User: What surface does this nanobody cover on its target, a polyketide cyclase/dehydrase from Nocardiaceae?

Target: MATPITVEQSRAIPIARRQAFDVTLPIPLTAIFSRRYALLPPIKQVRGQDGIWSRVGQSRTVVTTDGGTMRELLTVVDAPHSFSYRLSDITGPMRPLVDSIDGTWEFVPHGTGTMITWRWTLHSRALGALVMPLITSMWRGYARQALELLSAQLLMPESTEHTPD

Starting nanobody: QVQLQESGGGLVQAGGSLRLSCAASGNTRDFRTAGWYRQAPGKEREFVAAIWVLGATNYADSVKGRFTISRDNAKNTVYLQMNSLKPEDTAVYYCASISGEYWGQGTQVTVSS

Folding the sequences together gives this model.
Amino acid sequence: MATPITVEQSRAIPIARRQAFDVTLPIPLTAIFSRRYALLPPIKQVRGQDGIWSRVGQSRTVVTTDGGTMRELLTVVDAPHSFSYRLSDITGPMRPLVDSIDGTWEFVPHGTGTMITWRWTLHSRALGALVMPLITSMWRGYARQALELLSAQLLMPESTEHTPD
Amino acid sequence: QVQLQESGGGLVQAGGSLRLSCAASGNTRDFRTAGWYRQAPGKEREFVAAIWVLGATNYADSVKGRFTISRDNAKNTVYLQMNSLKPEDTAVYYCASISGEYWGQGTQVTVSS
């Protein structure tokens, strides 16, 4: 039995923790998982989500552009500190490699802003254990891109009406 | 810190359309995710639609295909275009942040059969 592998990526963002949490938890996944990184595909769509993503026990199906799918279950909401979810019933290219994934987003004060950490714990299948270092290396890059896109959502340029005269 | 003012509610026949507006003022940087909620008499408040500052959206299943949320960031205004209205859409509509931190006063929408 392969030991679960944990991987994470972080970004410091100059925004208050509560605002970072409130934007991130319900954000449509396609807004921040819109780029490929190496063999890791962007998210194409989400199916079966009832209402805003906010409550423990909600589930949805995540569809990636390579045709893979995963069922997501929201398992913990501890506002404004963290939320967690589980990915299961994985189909497509990852199916022979990964049985399930536990995900967590953490929001920790950092100076006047927030350190946002996204973490996965991957429960690999036997075949997947052989390639886990490649998967986690690609995932760190994928997560860096996702955190960059999230930062853009959090750091809205100030929109003001100016009268230069 | 953020003040929200809804407008555009009223009485309309089933099958008709209305457009709601939500103007934000004050510290508008604190209003990054805008949404519409509604509450009918005797019912719990329910989510209708949300929009993020860069244009991502989410809709309740009951309004998909009929309602469209949009945003004009230059005007700090969020809109809800409501088409194909049904009597079941009758409610007070609230503009709000997704966190529930900021709420408008509400605007009544009444759809007659």
């Amino acid at each position: 039995m392969a030991t679960p592998i944990t991987v994470e990526q972080s970004r410091a963002i100059p925004i208050a923790r509560r605002q970072a949490f409130d934007v991130t938890l319900p954000i449509p996944l396609t807004a921040i998982f819109s780029r490929r990184y190496a063999l890791l595909p962007p998210i194409k769509q989400v199916r079966g989500q009832d209402g805003i993503w906010s409550r423990v026990g909600q589930s949805r199906t995540v569809v990636t552009t390579d045709g893979g799918t995963m069922r997501e279950l929201l398992t913990v909401v501890d506002a404004p500190h963290s939320f967690s979810y589980r990915l299961s019933d994985i189909t497509g290219p990852m199916r022979p490699l990964v049985d399930s994934i536990d995900g967590t987003w953490e929001f920790v004060p950092h100076g006047t802003g927030t350190m946002i950490t996204w973490r996965w714990t991957l429960h690999s299948r036997a075949l997947g254990a052989l390639v886990m270092p490649l998967i986690t290396s690609m995932w760190r890059g994928y997560a860096r891109q996702a955190l960059e896109l999230l930062s853009a959502q959090l750091l809205m340029p100030e929109s003001t009406e100016h009268t230069p005269d | 810190q953020v003040q929200l003012q809804e407008s555009g509610g009223g009485l309309v026949q089933a099958g008709g359309s209305l457009r709601l507006s939500c103007a934000a003022s004050g510290n508008t940087r604190d209003f990054r995710t805008a949404g519409w909620y509604r509450q009918a008499p005797g019912k719990e408040r329910e989510f209708v639609a949300a929009i993020w500052v860069l244009g991502a959206t989410n809709y309740a299943d009951s309004v998909k295909g009929r309602f469209t949320i949009s945003r004009d960031n230059a005007k700090n205004t969020v809109y809800l275009q409501m088409n194909s209205l049904k009597p079941e859409d009758t409610a007070v509509y609230y503009c709000a942040s997704i966190s529930g931190e900021y709420w408008g006063q509400g605007t009544q929408v009444t759809v007659s059969s």

Model: It covers helical stretches around target Val23 and Gln153, plus loops carrying Pro26 to Pro28 and Gly51 to Ile52. The patch mixes hydrophobic side chains with exposed backbone, and includes acidic Asp22. Numbering is sequential along each chain, without an antibody scheme. Every structure and binding effect here is computed rather than measured.

User: Binder Asn58 in CDR2 rests against target Ile52. What happens to binding if we go with N58W?

Model: It is predicted to improve. Trp58 keeps that contact, reaches target Val46 and Gln49, and hydrogen-bonds to the Gly51 backbone. The broad ring probably covers this loop more fully. This mutant becomes the incumbent, the design that further substitutions build on and are compared with.

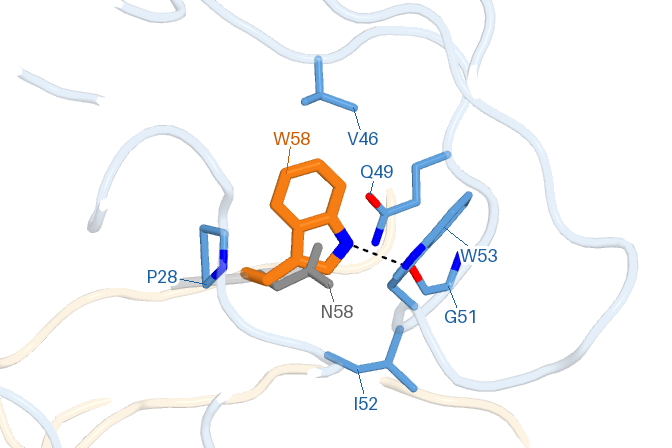
N58W, old side chain gray and new orange, with target Val46, Gln49, Gly51 and Ile52 in blue. The close-ups each come from a single predicted structure, whose polar contacts are dashed; the text counts only contacts that most of the models share.

User: Binder Arg32 in CDR1 bonds to the target's Leu154 backbone, Leu54 in CDR2 touches target Ala152 and Gln153, and Trp58 covers that loop. Tell me plainly whether R32L, L54N and W58L together help or harm.

Model: They harm predicted binding severely. No reliable pose emerges, so the blame cannot be divided among them.

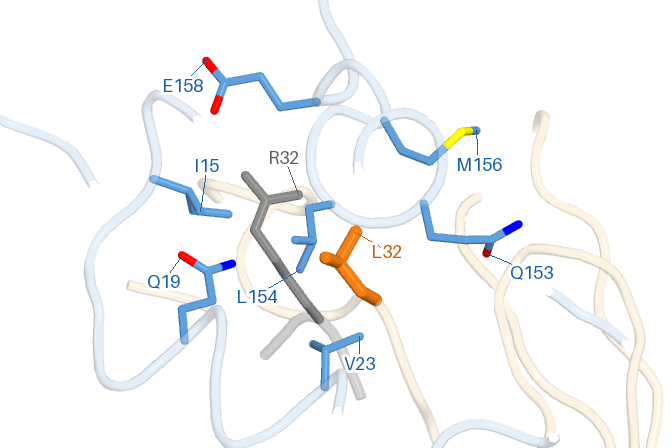
R32L near target Val23, Leu154 and Met156.

User: Binder Trp52 in CDR2 lies against target Pro26, Ile27 and Pro28 and bonds to the Val23 backbone. Hypothetically, would W52N with R32I and L54N make binding worse or better?

Model: Worse, in the model. The nanobody adopts a different pose: its Ile32 meets target Gln19 and Asp22, while its Asn52 grazes target His162, with which its Asn54 makes a backbone hydrogen bond. Losing the original anchors together probably lets it move.

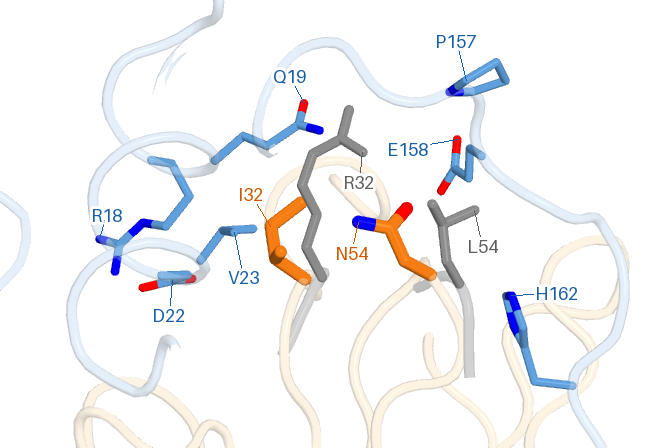
R32I and L54N near target Gln19, Asp22 and His162, with the old binder overlaid on the new pose.

User: Binder Glu101 in CDR3 sits near target Asp22, also negative. What happens with E101R?

Model: Predicted binding improves, making this the incumbent. Arg101 has a like-charged neighbour too, target Arg18, so charge is at best a partial explanation. Relieving the repulsion from Asp22 may let the binder settle: its Arg29 gains a backbone hydrogen bond with target Gln19, and its Arg32 and Val53 now lean on target Leu154 and Gln153, respectively.

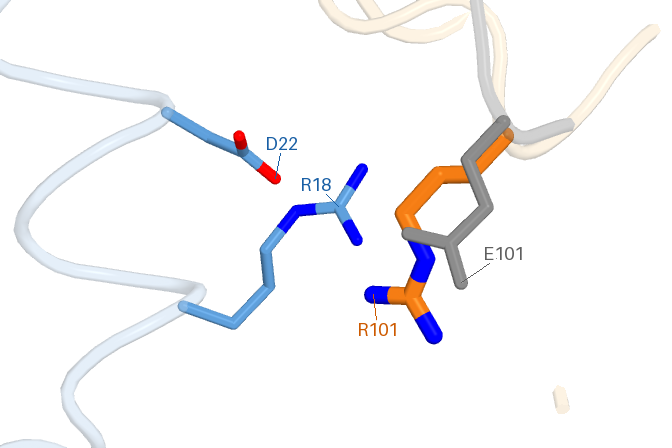
E101R with target Arg18 and Asp22.

User: Binder Trp58 touches target Val46, Gln49 and Ile52 and bonds to Gly51. Does W58Q help or harm?

Model: It harms predicted binding. Glutamine keeps the backbone hydrogen bond but loses the packing, suggesting that the ring's surface is what matters here.

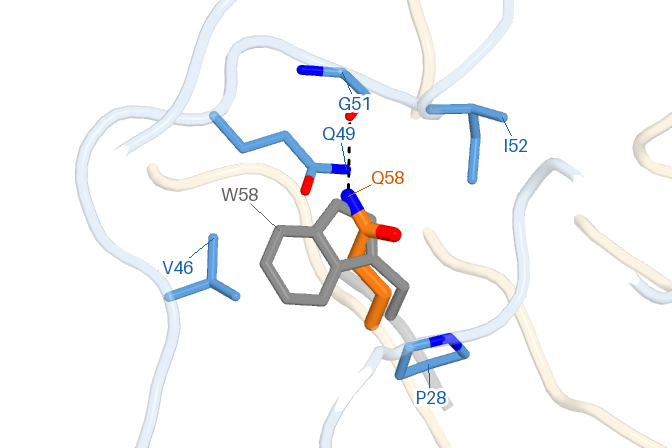
W58Q with target Val46, Gln49, Gly51 and Ile52.

User: Would W52F, replacing the binder's ring against target Pro26 to Pro28, be worse or better?

Model: Far worse, by prediction, with no dependable pose. Phenylalanine is aromatic but smaller, and lacks the indole NH. The site probably needs tryptophan's shape, its hydrogen bond to target Val23, or both.

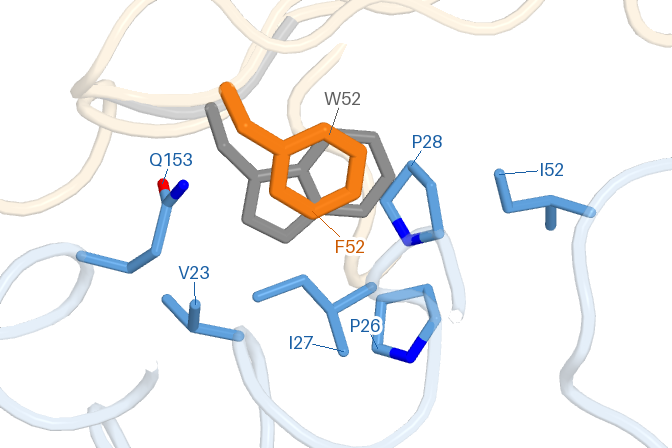
W52F with target Val23, Pro26, Ile27 and Pro28.

User: Binder Val53 in CDR2 touches target Gln153 and Met156. What happens if we go with V53N?

Model: Nothing really; predicted binding is roughly unchanged, and the incumbent stays. Asn53 still touches target Met156 and bonds to the Gln153 backbone, while binder Arg32 loses its packing against target Leu154. Gain and loss may cancel.

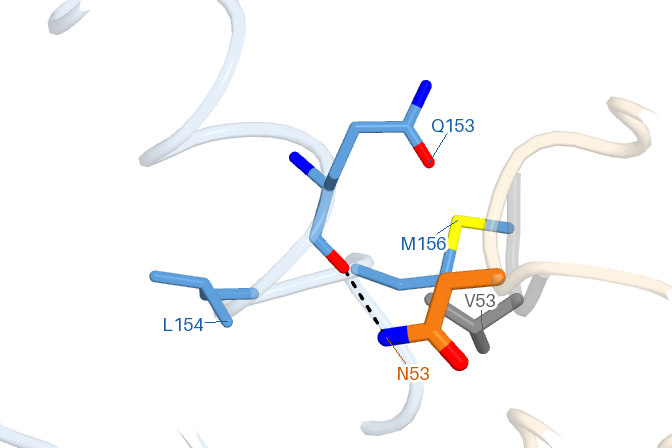
V53N with target Gln153, Leu154 and Met156.

User: Binder Gly55 in CDR2 has no steady target contact. Plainly, does G55Y help or harm?

Model: It harms predicted binding greatly, leaving no trustworthy pose. Glycine permits backbone angles that other residues resist, so tyrosine may distort the loop or simply lack room.

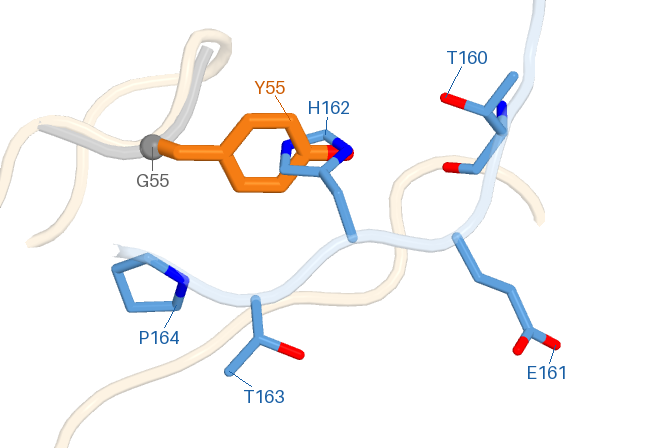
G55Y overlaid on the earlier design's pose, near target Thr160 to Pro164.

User: Binder Arg32 touches target Val23, Leu154 and Met156, while Trp52 and Trp58 cover the target's Pro26 and Gly51 loops. Would R32G, W52F and W58S together be worse or better?

Model: Much worse, the model predicts, and it cannot place the binder confidently. W52F alone does similar damage, so this says little about its companions.

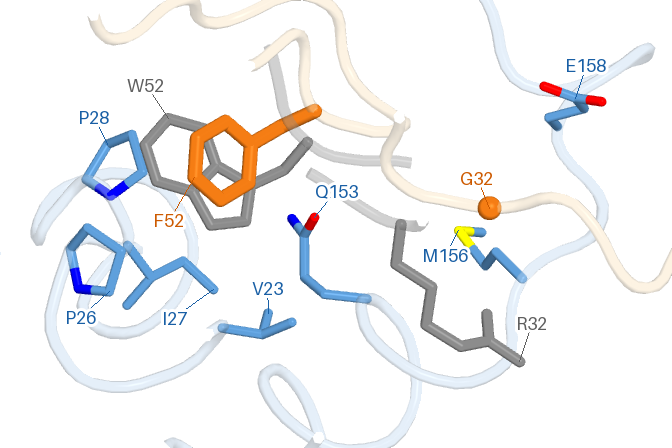
W52F and R32G with target Val23, Pro26, Pro28 and Met156.

User: Binder Thr33 in CDR1 rests on target Val23. What does T33I do to binding?

Model: It is expected to weaken it. Ile33 meets target Pro26 instead, and the pose shifts. Contacts form with target Gln153 and Gly51, but binder Trp52 loses target Val23 and Pro26, and binder Arg29 loses target Gln19. The bulkier side chain seems to displace the tryptophan.

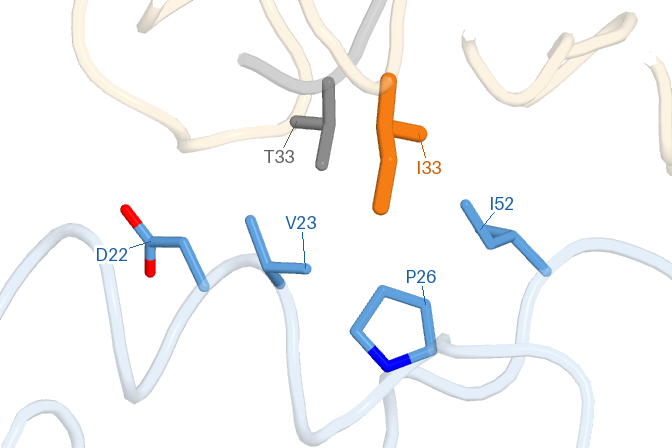
T33I with target Val23 and Pro26.

User: Back at binder Gly55, with no lasting contact, does G55T help or harm?

Model: It harms predicted binding badly. Thr55 only brushes target Gln153, and the contacts that binder Arg29, Arg32 and Val53 gained with E101R disappear. Two quite different replacements fare poorly, suggesting the loop needs glycine's flexibility or small size.

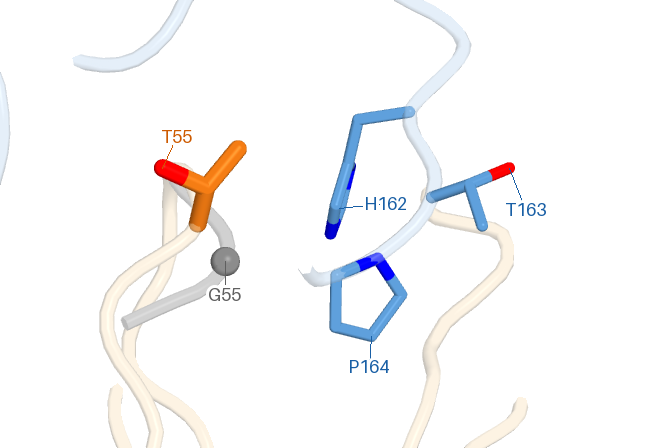
G55T near target His162, Thr163 and Pro164.

User: Binder Ser99 in CDR3 touches target Asp22. Would S99N make binding worse or better?

Model: Worse, as computed. Asn99 keeps that contact and adds a hydrogen bond to it, but binder Thr33 loses target Val23. An exposed hydrogen bond competes with water and may not repay the lost packing.

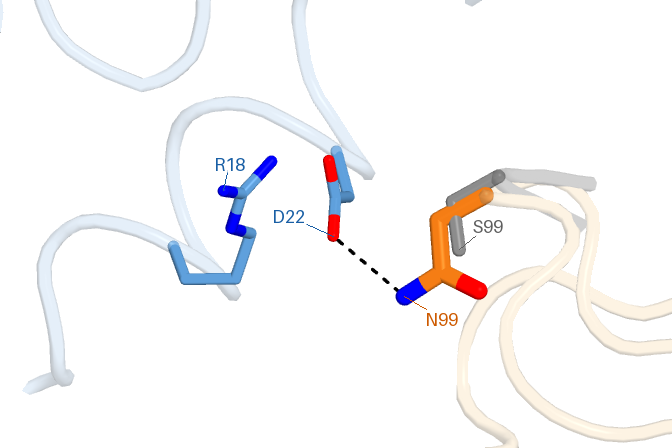
S99N with target Arg18 and Asp22.

User: Binder Arg29 in CDR1 has a backbone hydrogen bond with target Gln19, Thr33 touches target Val23, and Val53 touches target Gln153 and Met156. What happens with R29Y, T33N and V53N together?

Model: Predicted binding improves, and this mutant becomes the incumbent. In a shifted pose, Tyr29 nestles against target Ile15, Gln19 and Met156 and bonds to the Leu154 backbone, while binder Arg32 lets go of Leu154. Asn33 still touches target Val23, and Asn53 bonds to the backbones of target Gln153 and Leu155. The added packing and hydrogen bonds plausibly help, but no single substitution can take the credit.

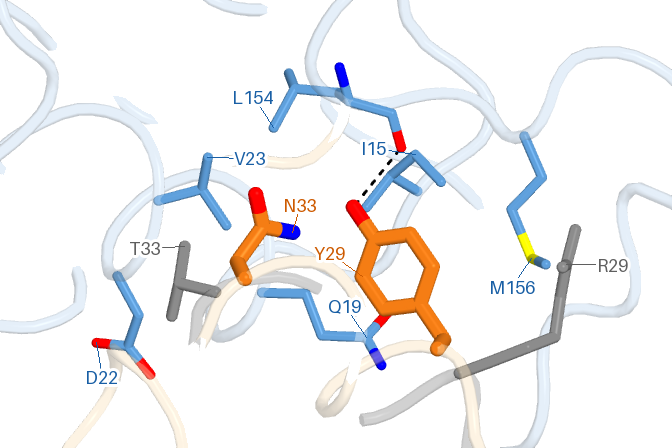
R29Y and T33N with target Ile15, Gln19, Val23, Leu154 and Met156.

User: Given those contacts of binder Tyr29, does Y29S help or harm?

Model: It harms modelled binding. Serine only skims target Met156. It has a hydroxyl too, so tyrosine's bulk and reach probably matter in this design.

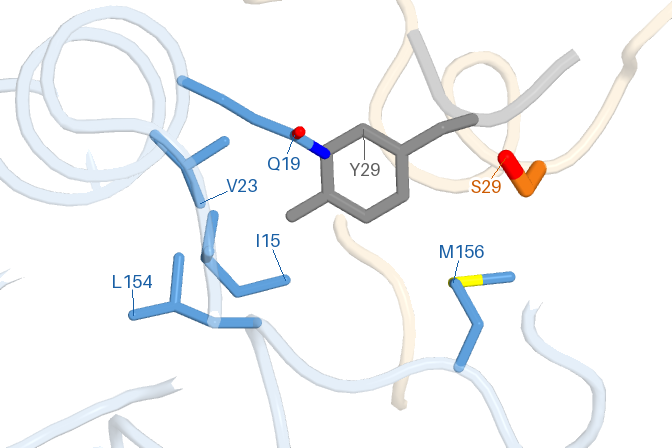
Y29S with target Ile15, Gln19, Leu154 and Met156.

User: Binder Arg101 lies against target Arg18 despite their like charges. Would R101Y be worse or better?

Model: Neither, by prediction, so the incumbent stays. Tyr101 touches target Arg18 and hydrogen-bonds to it. This suggests that E101R helps by removing a negative charge more than by adding a positive one.

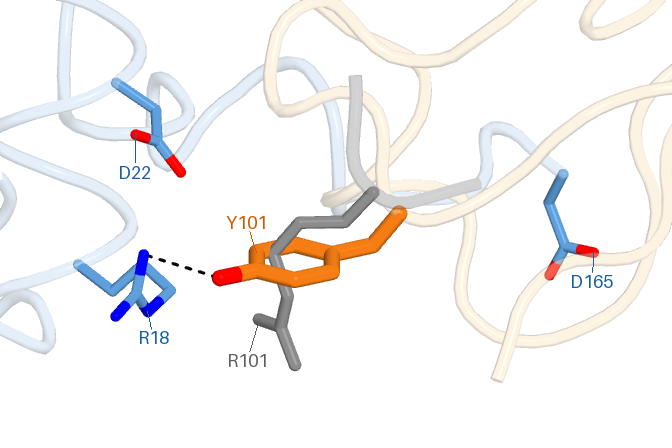
R101Y with target Arg18 and Asp22.

User: Which design comes out best, and what does this target want?

Model: The incumbent carrying R29Y, T33N, V53N, N58W and E101R is predicted to bind far better than the start, with a confidently modelled interface.

Its sequence: QVQLQESGGGLVQAGGSLRLSCAASGNTYDFRNAGWYRQAPGKEREFVAAIWNLGATWYADSVKGRFTISRDNAKNTVYLQMNSLKPEDTAVYYCASISGRYWGQGTQVTVSS

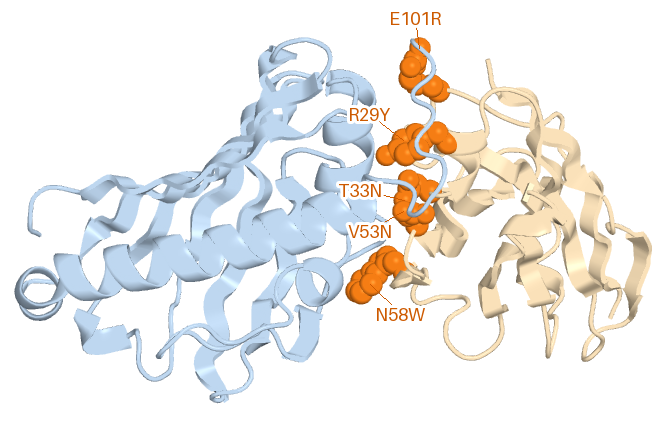
The final complex, target pale blue and binder pale orange, with side chains that differ from the start as orange spheres.

The predictions favor large aromatics that both pack and hydrogen-bond to target backbone: Trp52 at target Val23 and Pro26 to Pro28, Trp58 at target Val46, Gln49 and Gly51, and Tyr29 among target Ile15, Gln19, Leu154 and Met156.

Around these binder anchors, they favor glycine at 55, serine over asparagine at 99, a compact polar residue at 33, and arginine or tyrosine at 101, while 53 accepts valine or asparagine. They disfavor shrinking the aromatics, adding a side chain at 55, putting isoleucine at 33, placing an acid near target Asp22, and giving up packing for an exposed hydrogen bond.